# Designing a minibinder against a Maribacter DUF4252 protein

The target is a DUF4252 domain-containing protein from Maribacter.

Target sequence: MQKLALLMVVLLMYSCMSSQKSEKSKGSGTIESTKIKALINPERFGKIENANTVIRIDLVKTLIEGTENEYYNQLKVLDTLNVNSAQELKQVLIDDTNYVWDLQNSNSSFDPQQQFILKNNDEQLTILLDENENKIAFMDLFGRKVISVTSGFPFFRKNLSDKK

Starting binder sequence: MSEEEAEKLLEELIRKMLKILEPLKKKLKRKGVKDKEYFEWLEWLSGMFIVLYWEDVKNGILTKEEAVKEYKKKMEKVVKKYLKSLQ

Folding the sequences together gives this model.
């Protein structure tokens, strides 16, 4: 019923736009990447597309021995993604609908729990994921770009299960 | 290489490479750099290269000694470029 009520409220716009056009665009599997490509720049975007190896890393906050409250992120390499999982990751990263474009401020904390390294020969890009704050970062030699993700964002702990 | 051997290798590389990073961080502080965001980025960048060079050692592309040398070269270049940009 929420879907039908929403349809009623926006029916004039859908009628003008043609539901086939809107449905066709979303239903065809076409991914719109214009905004994310602009945010991270075309070079980083190309690193996502061209990656042939994806390494998954857990970031474990670990007390520095001999201190009371100083921590570092211990790197625990979990695996290298298979072809299907790597492709799934790429499809999620390049899809504009997975990001929140109205809330790109950096005032809140960013403390990631998971990292992916995307690589192809000498090209590398790091993706840092903060599930607690619903943020990810794109990072390389030239800096870091942080952006909020939608509440439904697949943080890849569940959504990279084996898919044939 | 076994998973246990790979984990021990990673721990060894982390120790050796952090011994390179700490003097670079001290150099930045001596030059008056207080940019918290830059130091955070540098730490994450270091982590990325540690993992990448560890993979190269695991795959026989680099020796441990070569990996440490390449890490040092990369991180020194990054810090040098940043310090030059401050003039």
């Amino acid at each position: 019923m929420q879907k039908l009520a929403l349809l009623m409220v926006v029916l004039l716009m859908y009628s003008c736009m043609s539901s086939q056009k809107s449905e066709k665009s979303k239903g065809s599997g076409t991914i719109e990447s214009t905004k994310i490509k602009a945010l991270i720049n075309p070079e980083r975007f190309g690193k996502i597309e061209n990656a042939n190896t994806v390494i998954r890393i857990d970031l474990v906050k670990t007390l520095i021995e001999g201190t009371e409250n100083e921590y570092y992120n211990q790197l625990k390499v979990l695996d290298t993604l298979n072809v299907n999982s790597a492709q799934e990751l790429k499809q999620v990263l390049i899809d504009d609908t997975n990001y929140v474009w109205d809330l790109q401020n950096s005032n809140s904390s960013f403390d990631p729990q998971q990292q992916f390294i995307l690589k192809n020969n000498d090209e590398q890009l790091t993706i840092l994921l903060d599930e607690n704050e619903n943020k990810i970062a794109f990072m390389d030699l030239f800096g870091r770009k942080v952006i909020s993700v939608t509440s439904g964002f697949p943080f890849f702990r569940k959504n990279l299960s084996d898919k044939k | 290489m076994s998973e246990e051997e790979a984990e021990k290798l990673l721990e060894e590389l982390i120790r050796k490479m952090l011994k390179i990073l700490e003097p670079l961080k001290k150099k930045l502080k001596r030059k008056g750099v207080k940019d918290k965001e830059y130091f955070e980025w540098l730490e994450w960048l270091s982590g990325m290269f540690i993992v990448l060079y560890w993979e190269d050692v695991k795959n026989g592309i680099l020796t441990k000694e070569e990996a440490v040398k390449e890490y040092k070269k990369k991180m020194e270049k990054v810090v040098k470029k940043y310090l030059k940009s401050l003039q």

Every structure and binding outcome here is computed, not measured.

## Along binder helices 1 and 2

What does I14E, in helix 1, do to the starting design?

Result: It is predicted to improve binding greatly, and this mutant becomes the incumbent. Ile14 has no stable partner on the target, whereas Glu14 lies against the target's Gln74 and Leu75 and hydrogen-bonds to the Leu75 backbone. Binder Glu11 also gains a salt bridge to target Lys76. The new carboxylate probably fastens helix 1 to an exposed strand edge, which a hydrocarbon side chain cannot do by hydrogen bonding.

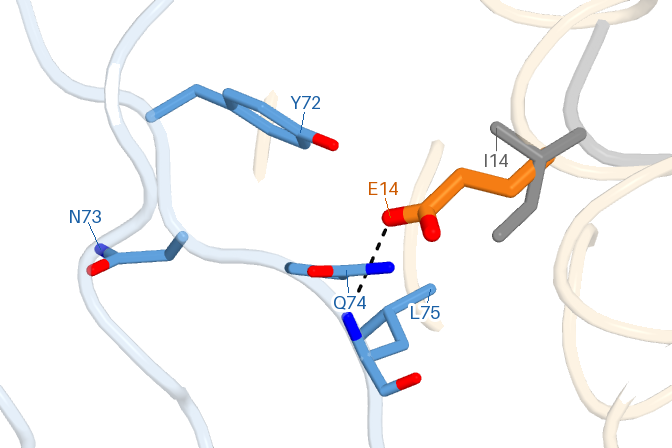
The I14E substitution, with the old side chain in gray, the new one in orange and target residues Tyr72, Asn73, Gln74 and Leu75 in blue. Here and below, any dashes link polar atoms that lie close in one sampled model; the description keeps to bonds found in a majority of the models.

How does L10A/E37D, which shortens a side chain in each helix, compare?

Result: The mutant ranks far lower and is set aside. Leu10 rests on the target's Leu75 and Val77, but Ala10 holds neither, and Asp37 scarcely reaches target Arg144, the salt-bridge partner of Glu37. Binder Glu11 and Leu18 also lose target Lys76 and Tyr72, respectively. This suggests a general loosening of helix 1, though the pair does not isolate either substitution.

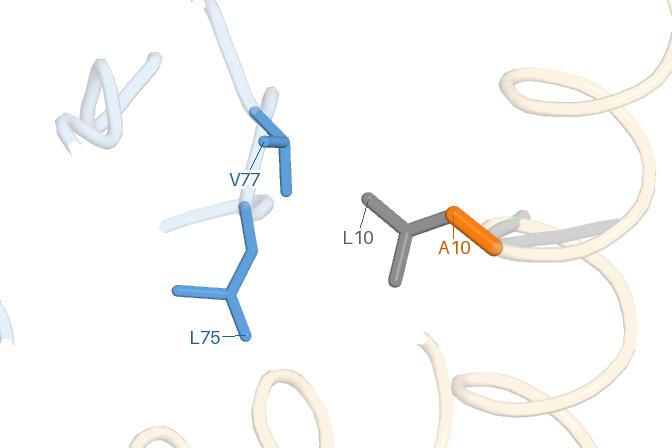
The L10A substitution beside target Leu75 and Val77.

What follows from F49M/E55P, both in helix 2?

Result: This is a large predicted loss, so the incumbent stays. Beforehand, binder Phe49 touches target Leu141 and binder Glu55 pairs with target Lys119. The mutant cannot be placed reliably on the target, so its contacts are unknown. Proline may distort the helix, methionine may replace the aromatic ring poorly, or both.

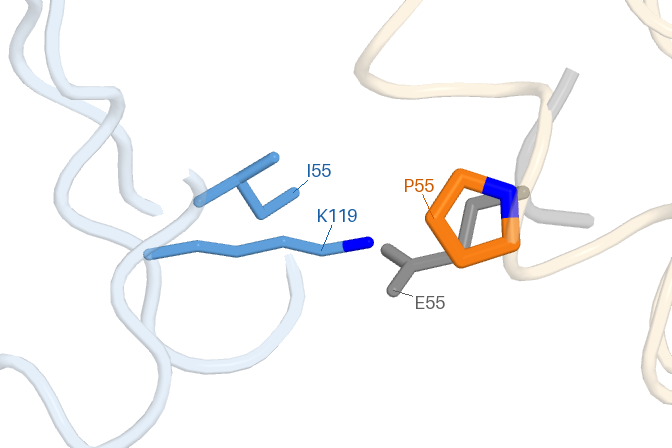
The E55P substitution with target Ile55 and Lys119.

Does W54Y, a smaller aromatic in helix 2, make a difference?

Result: It is predicted to be neutral and is not kept. Tyr54 meets target Val77 as Trp54 does, so either ring seems sufficient. Next door, binder Glu55 trades its salt bridge with target Lys119 for contact with target Ile55.

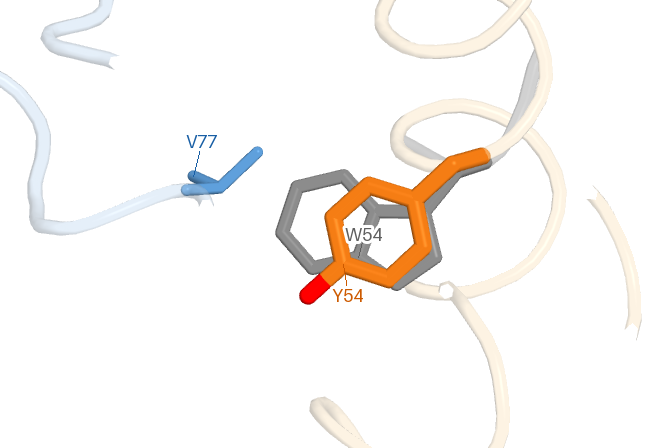
The W54Y substitution next to target Val77.

How does helix 1 respond to E14V/L18M?

Result: The mutant underperforms badly in silico and is dropped. Val14 gives up the contacts with target Gln74 and Leu75, backbone hydrogen bond included, and Met18 lacks the hold of Leu18 on target Tyr72. Binder Leu10 and Glu11 disengage as well. Valine's inability to form a side-chain hydrogen bond is a plausible cause, although L18M may contribute.

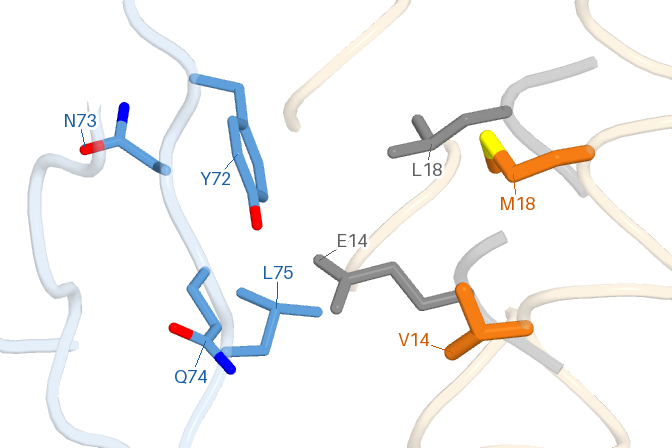
The E14V/L18M substitutions with target Tyr72, Asn73, Gln74 and Leu75.

## Helix 2 and the target surface around Arg144

What is the effect of R15K/W44Q, in helices 1 and 2 respectively?

Result: The pair is predicted to be beneficial, and both substitutions join I14E in the new incumbent. Neither Arg15 nor Lys15 engages the target consistently. Trp44 spreads across the target's Phe110, Pro112, Leu128, Met139 and Arg144, while Gln44 touches Leu128 and hydrogen-bonds to Arg144. Binder Val51 also reaches target Leu75. A compact polar group may suit the neighbourhood of a charged arginine better than a bulky ring, but a contribution from R15K cannot be excluded.

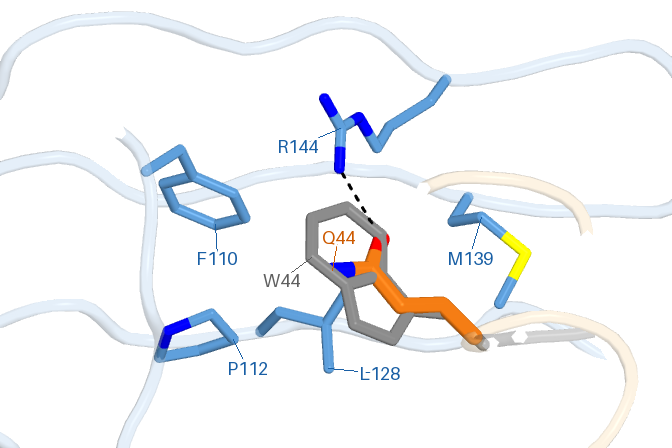
The W44Q substitution among target Phe110, Pro112, Leu128, Met139 and Arg144.

What happens when Q44E puts a negative charge at that site?

Result: The ranking is essentially unchanged, and Gln44 stays. Glu44 keeps target Leu128, adds target Met139 and replaces the hydrogen bond to Arg144 with a salt bridge. The added attraction may be offset by the cost of stripping water from a charge, or be redundant because binder Glu37 and Glu40 already pair with that arginine.

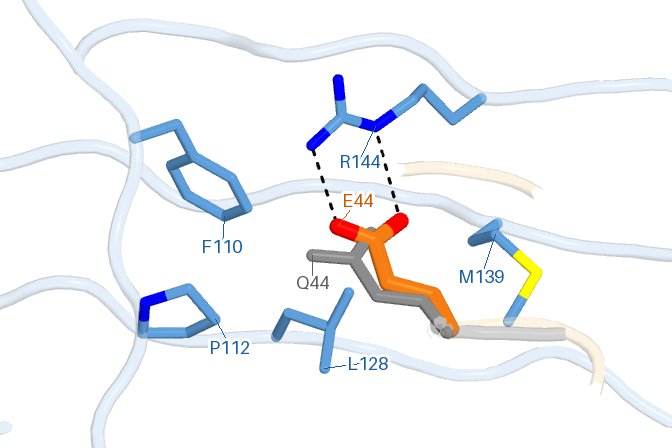
The Q44E substitution with target residues including Leu128, Met139 and Arg144.

How does E37K, a charge reversal earlier in helix 2, fare?

Result: It performs on a par with the incumbent in silico and is not adopted. The salt bridge from Glu37 to target Arg144 disappears, and Lys37 only grazes that residue. This ion pair therefore looks dispensable, perhaps because binder Glu40 and Gln44 still engage the arginine.

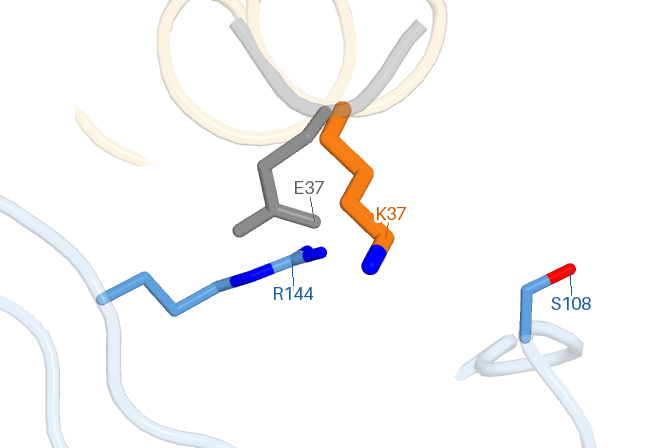
The E37K substitution near target Ser108 and Arg144.

Where does E40T/L52Y, also in helix 2, rank?

Result: It ranks far lower, leaving the incumbent in place. Thr40 makes only glancing contact with target Arg144, where Glu40 forms a salt bridge. Tyr52 keeps the leucine's contact with target Gln124 and adds Lys119. Binder Gln44 and Met48 gain contacts, but Trp41 loses its hydrogen bond to the target's Asp140 backbone and its contact with Leu141, and binder Leu45 leaves target Met139. Either the missing charge or the larger ring could be shifting the helix.

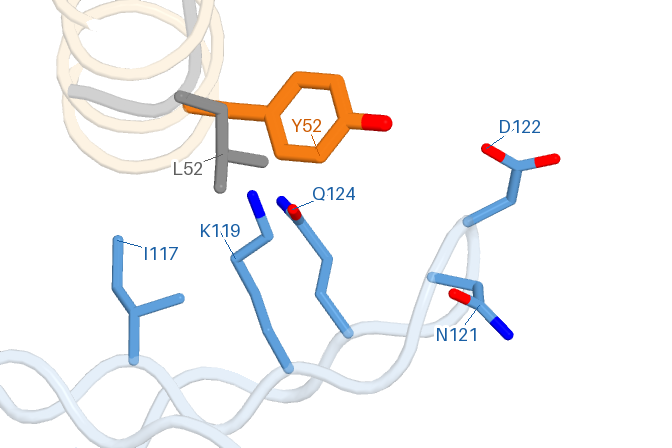
The L52Y substitution with target residues including Ile117, Lys119 and Gln124.

What comes of Q44D/M48L, one turn apart in helix 2?

Result: There is neither a predicted gain nor a loss, so the incumbent stands. Asp44 still touches target Leu128, adds Met139 and forms a salt bridge to Arg144 in place of the hydrogen bond. Leu48 covers target Ile117 and Met139 just as Met48 does. Each replacement appears to preserve its site's role, polar at 44 and hydrophobic at 48.

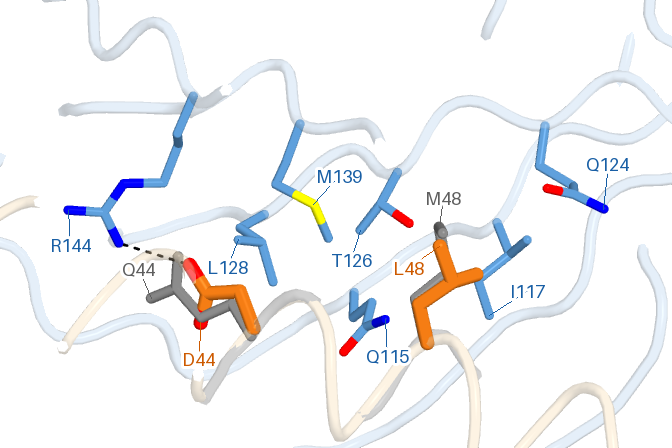
The Q44D/M48L substitutions with target residues including Ile117, Leu128, Met139 and Arg144.

## The flanks and centre of the interface

What does L10W, a larger side chain in helix 1, bring?

Result: It is predicted to impair binding and is discarded. Trp10 retains target Leu75 but not Val77. Binder Glu14 loses target Gln74 and its hydrogen bond to the Leu75 backbone, and binder Glu11 parts from target Lys76. The ring probably keeps helix 1 from sitting properly against the strand, and new contacts from Trp41 and Met48 in helix 2 do not appear to compensate.

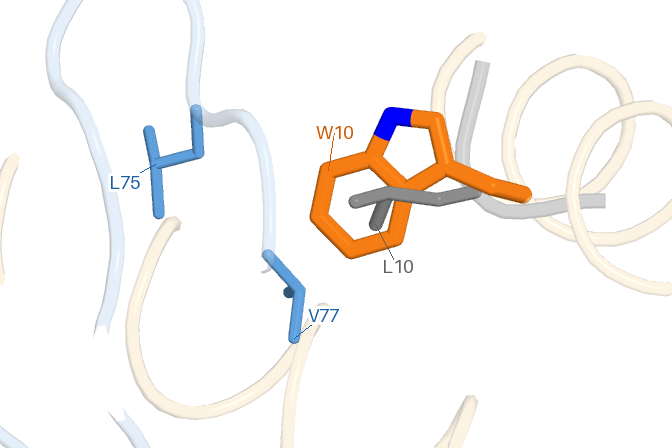
The L10W substitution beside target Leu75 and Val77.

Does removing a charge from helix 2 with E55M matter?

Result: The mutant ranks about level with the incumbent, which is retained. Met55 leans on target Ile55 instead of forming the glutamate's salt bridge with target Lys119, and binder Leu52 now touches that lysine. Nonpolar contact seems an even trade for the ion pair here.

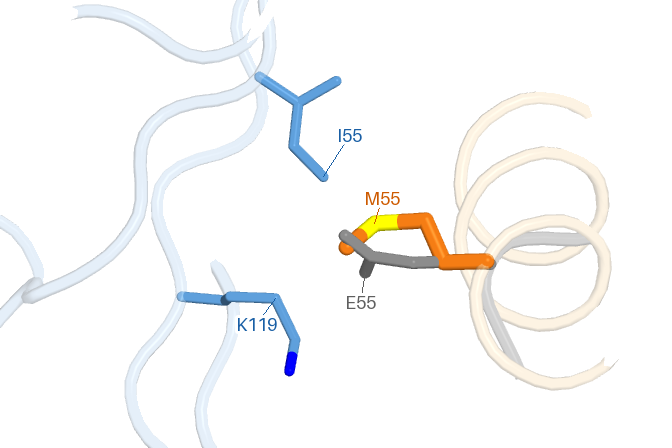
The E55M substitution with target Ile55 and Lys119.

How does L18I/Q44L, with one substitution in each helix, perform?

Result: It underperforms in silico and is not carried forward. Ile18 preserves the contact with target Tyr72. Leu44 sits against target Leu128 and Met139 but cannot make the glutamine's hydrogen bond to Arg144. Binder Glu37 also loses that arginine, and binder Leu45 loses Met139. The pattern fits a preference for a polar residue at 44, although the β-branched Ile18 could carry its own cost in a helix.

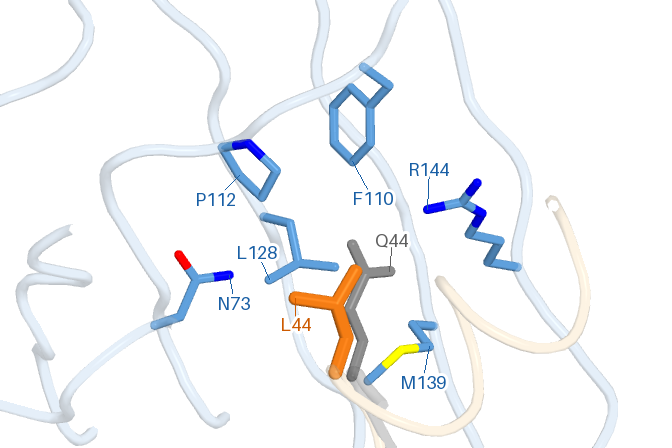
The Q44L substitution with target residues including Leu128, Met139 and Arg144.

## Helix 1 and the target strand around Leu75

What is the outcome of L10F/E14R in helix 1?

Result: The pair is predicted to be deleterious, and the incumbent holds. Phe10 keeps target Leu75 but loses Val77, while Arg14 makes none of the glutamate's contacts with target Gln74 and Leu75. Binder Glu11, Leu18 and Ile50 let go of the same strand. Both aromatic bulk at 10 and the loss of a hydrogen-bond acceptor at 14 are plausible causes.

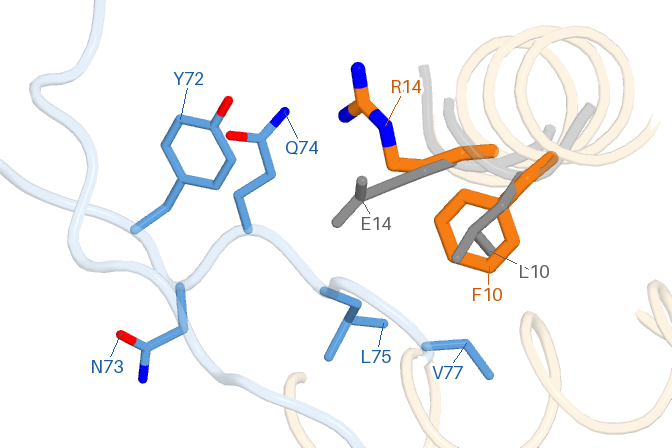
The L10F/E14R substitutions with target Tyr72, Asn73, Gln74, Leu75 and Val77.

What does E14P do on its own?

Result: It brings a predicted loss, so Glu14 remains. Pro14 has no lasting contact with the target, forfeiting Gln74, Leu75 and the backbone hydrogen bond. Binder Leu10 and Val51 also come away from target Leu75, and binder Glu11 from target Lys76. Proline may strain the helix, but the missing hydrogen bond is the feature it shares with isoleucine, valine and arginine at this position.

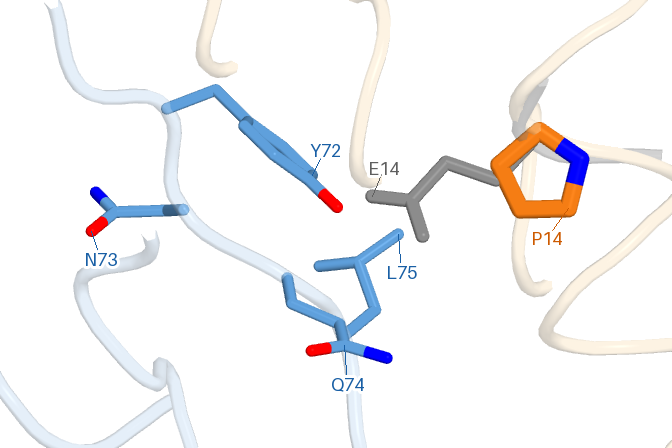
The E14P substitution with target Tyr72, Asn73, Gln74 and Leu75.

How does E11R/E55F, replacing a glutamate in each helix, compare?

Result: The mutant is predicted to be neutral and is not taken up. Arg11 exchanges the salt bridge with target Lys76 for hydrogen bonds to target Gln74 and the Leu75 backbone, while binder Leu10 and Glu14 stop packing against Leu75. Phe55 leaves target Lys119 for target Thr53 and Ile55. The new contacts may roughly balance those given up.

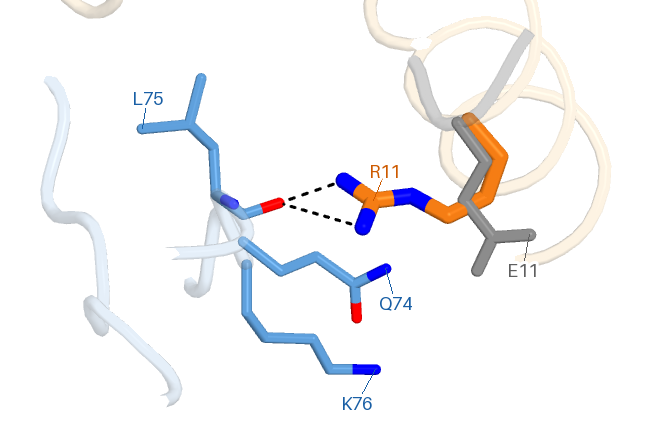
The E11R substitution beside target Gln74, Leu75 and Lys76.

## The interface as a whole

The best design overall is I14E/R15K/W44Q, which ranks far higher than the start and has a confidently predicted interface.

Final binder sequence: MSEEEAEKLLEELEKKMLKILEPLKKKLKRKGVKDKEYFEWLEQLSGMFIVLYWEDVKNGILTKEEAVKEYKKKMEKVVKKYLKSLQ

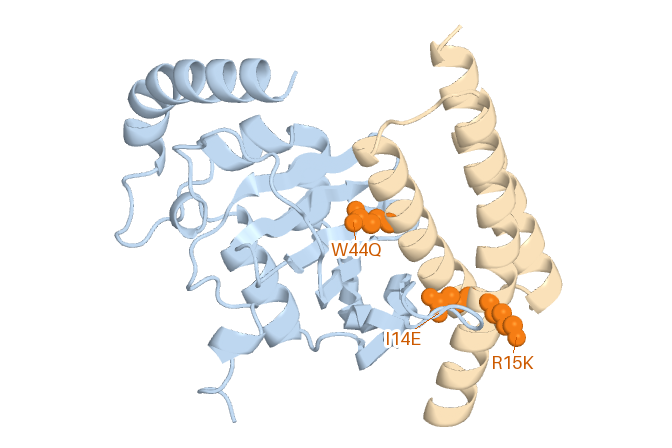
The whole final complex, with the target in pale blue, the binder in pale orange and the side chains that differ from the start as orange spheres.

On helix 1, the predictions favor side chains that secure the target strand from Tyr72 to Val77. The clearest case is binder Glu14, which hydrogen-bonds to the target's Leu75 backbone. It is flanked by binder Leu10, on target Leu75 and Val77, and binder Leu18, on target Tyr72.

On helix 2, they favor a hydrophobic face beside polar partners for target Arg144. Binder Trp41, Leu45 and Phe49 cover the target's Met139 to Gly143 stretch, while binder Met48, Val51 and Trp54 extend the face over target Ile117, Ile55, Ile57 and Val77. Trp41, Leu45 and Val51 are never varied, so their roles rest on modelled contacts alone. Binder position 44 suits glutamine, glutamate or aspartate, 48 accepts methionine or leucine, and 54 takes tryptophan or tyrosine. The salt bridges from binder positions 37 and 55, and possibly 11, appear optional.

The predictions argue against replacing binder Glu14 or putting tryptophan at position 10. With less certainty, because the substitutions come in pairs, they also disfavor alanine or phenylalanine at 10, a hydrophobic residue at 44, and the combinations E40T/L52Y and F49M/E55P.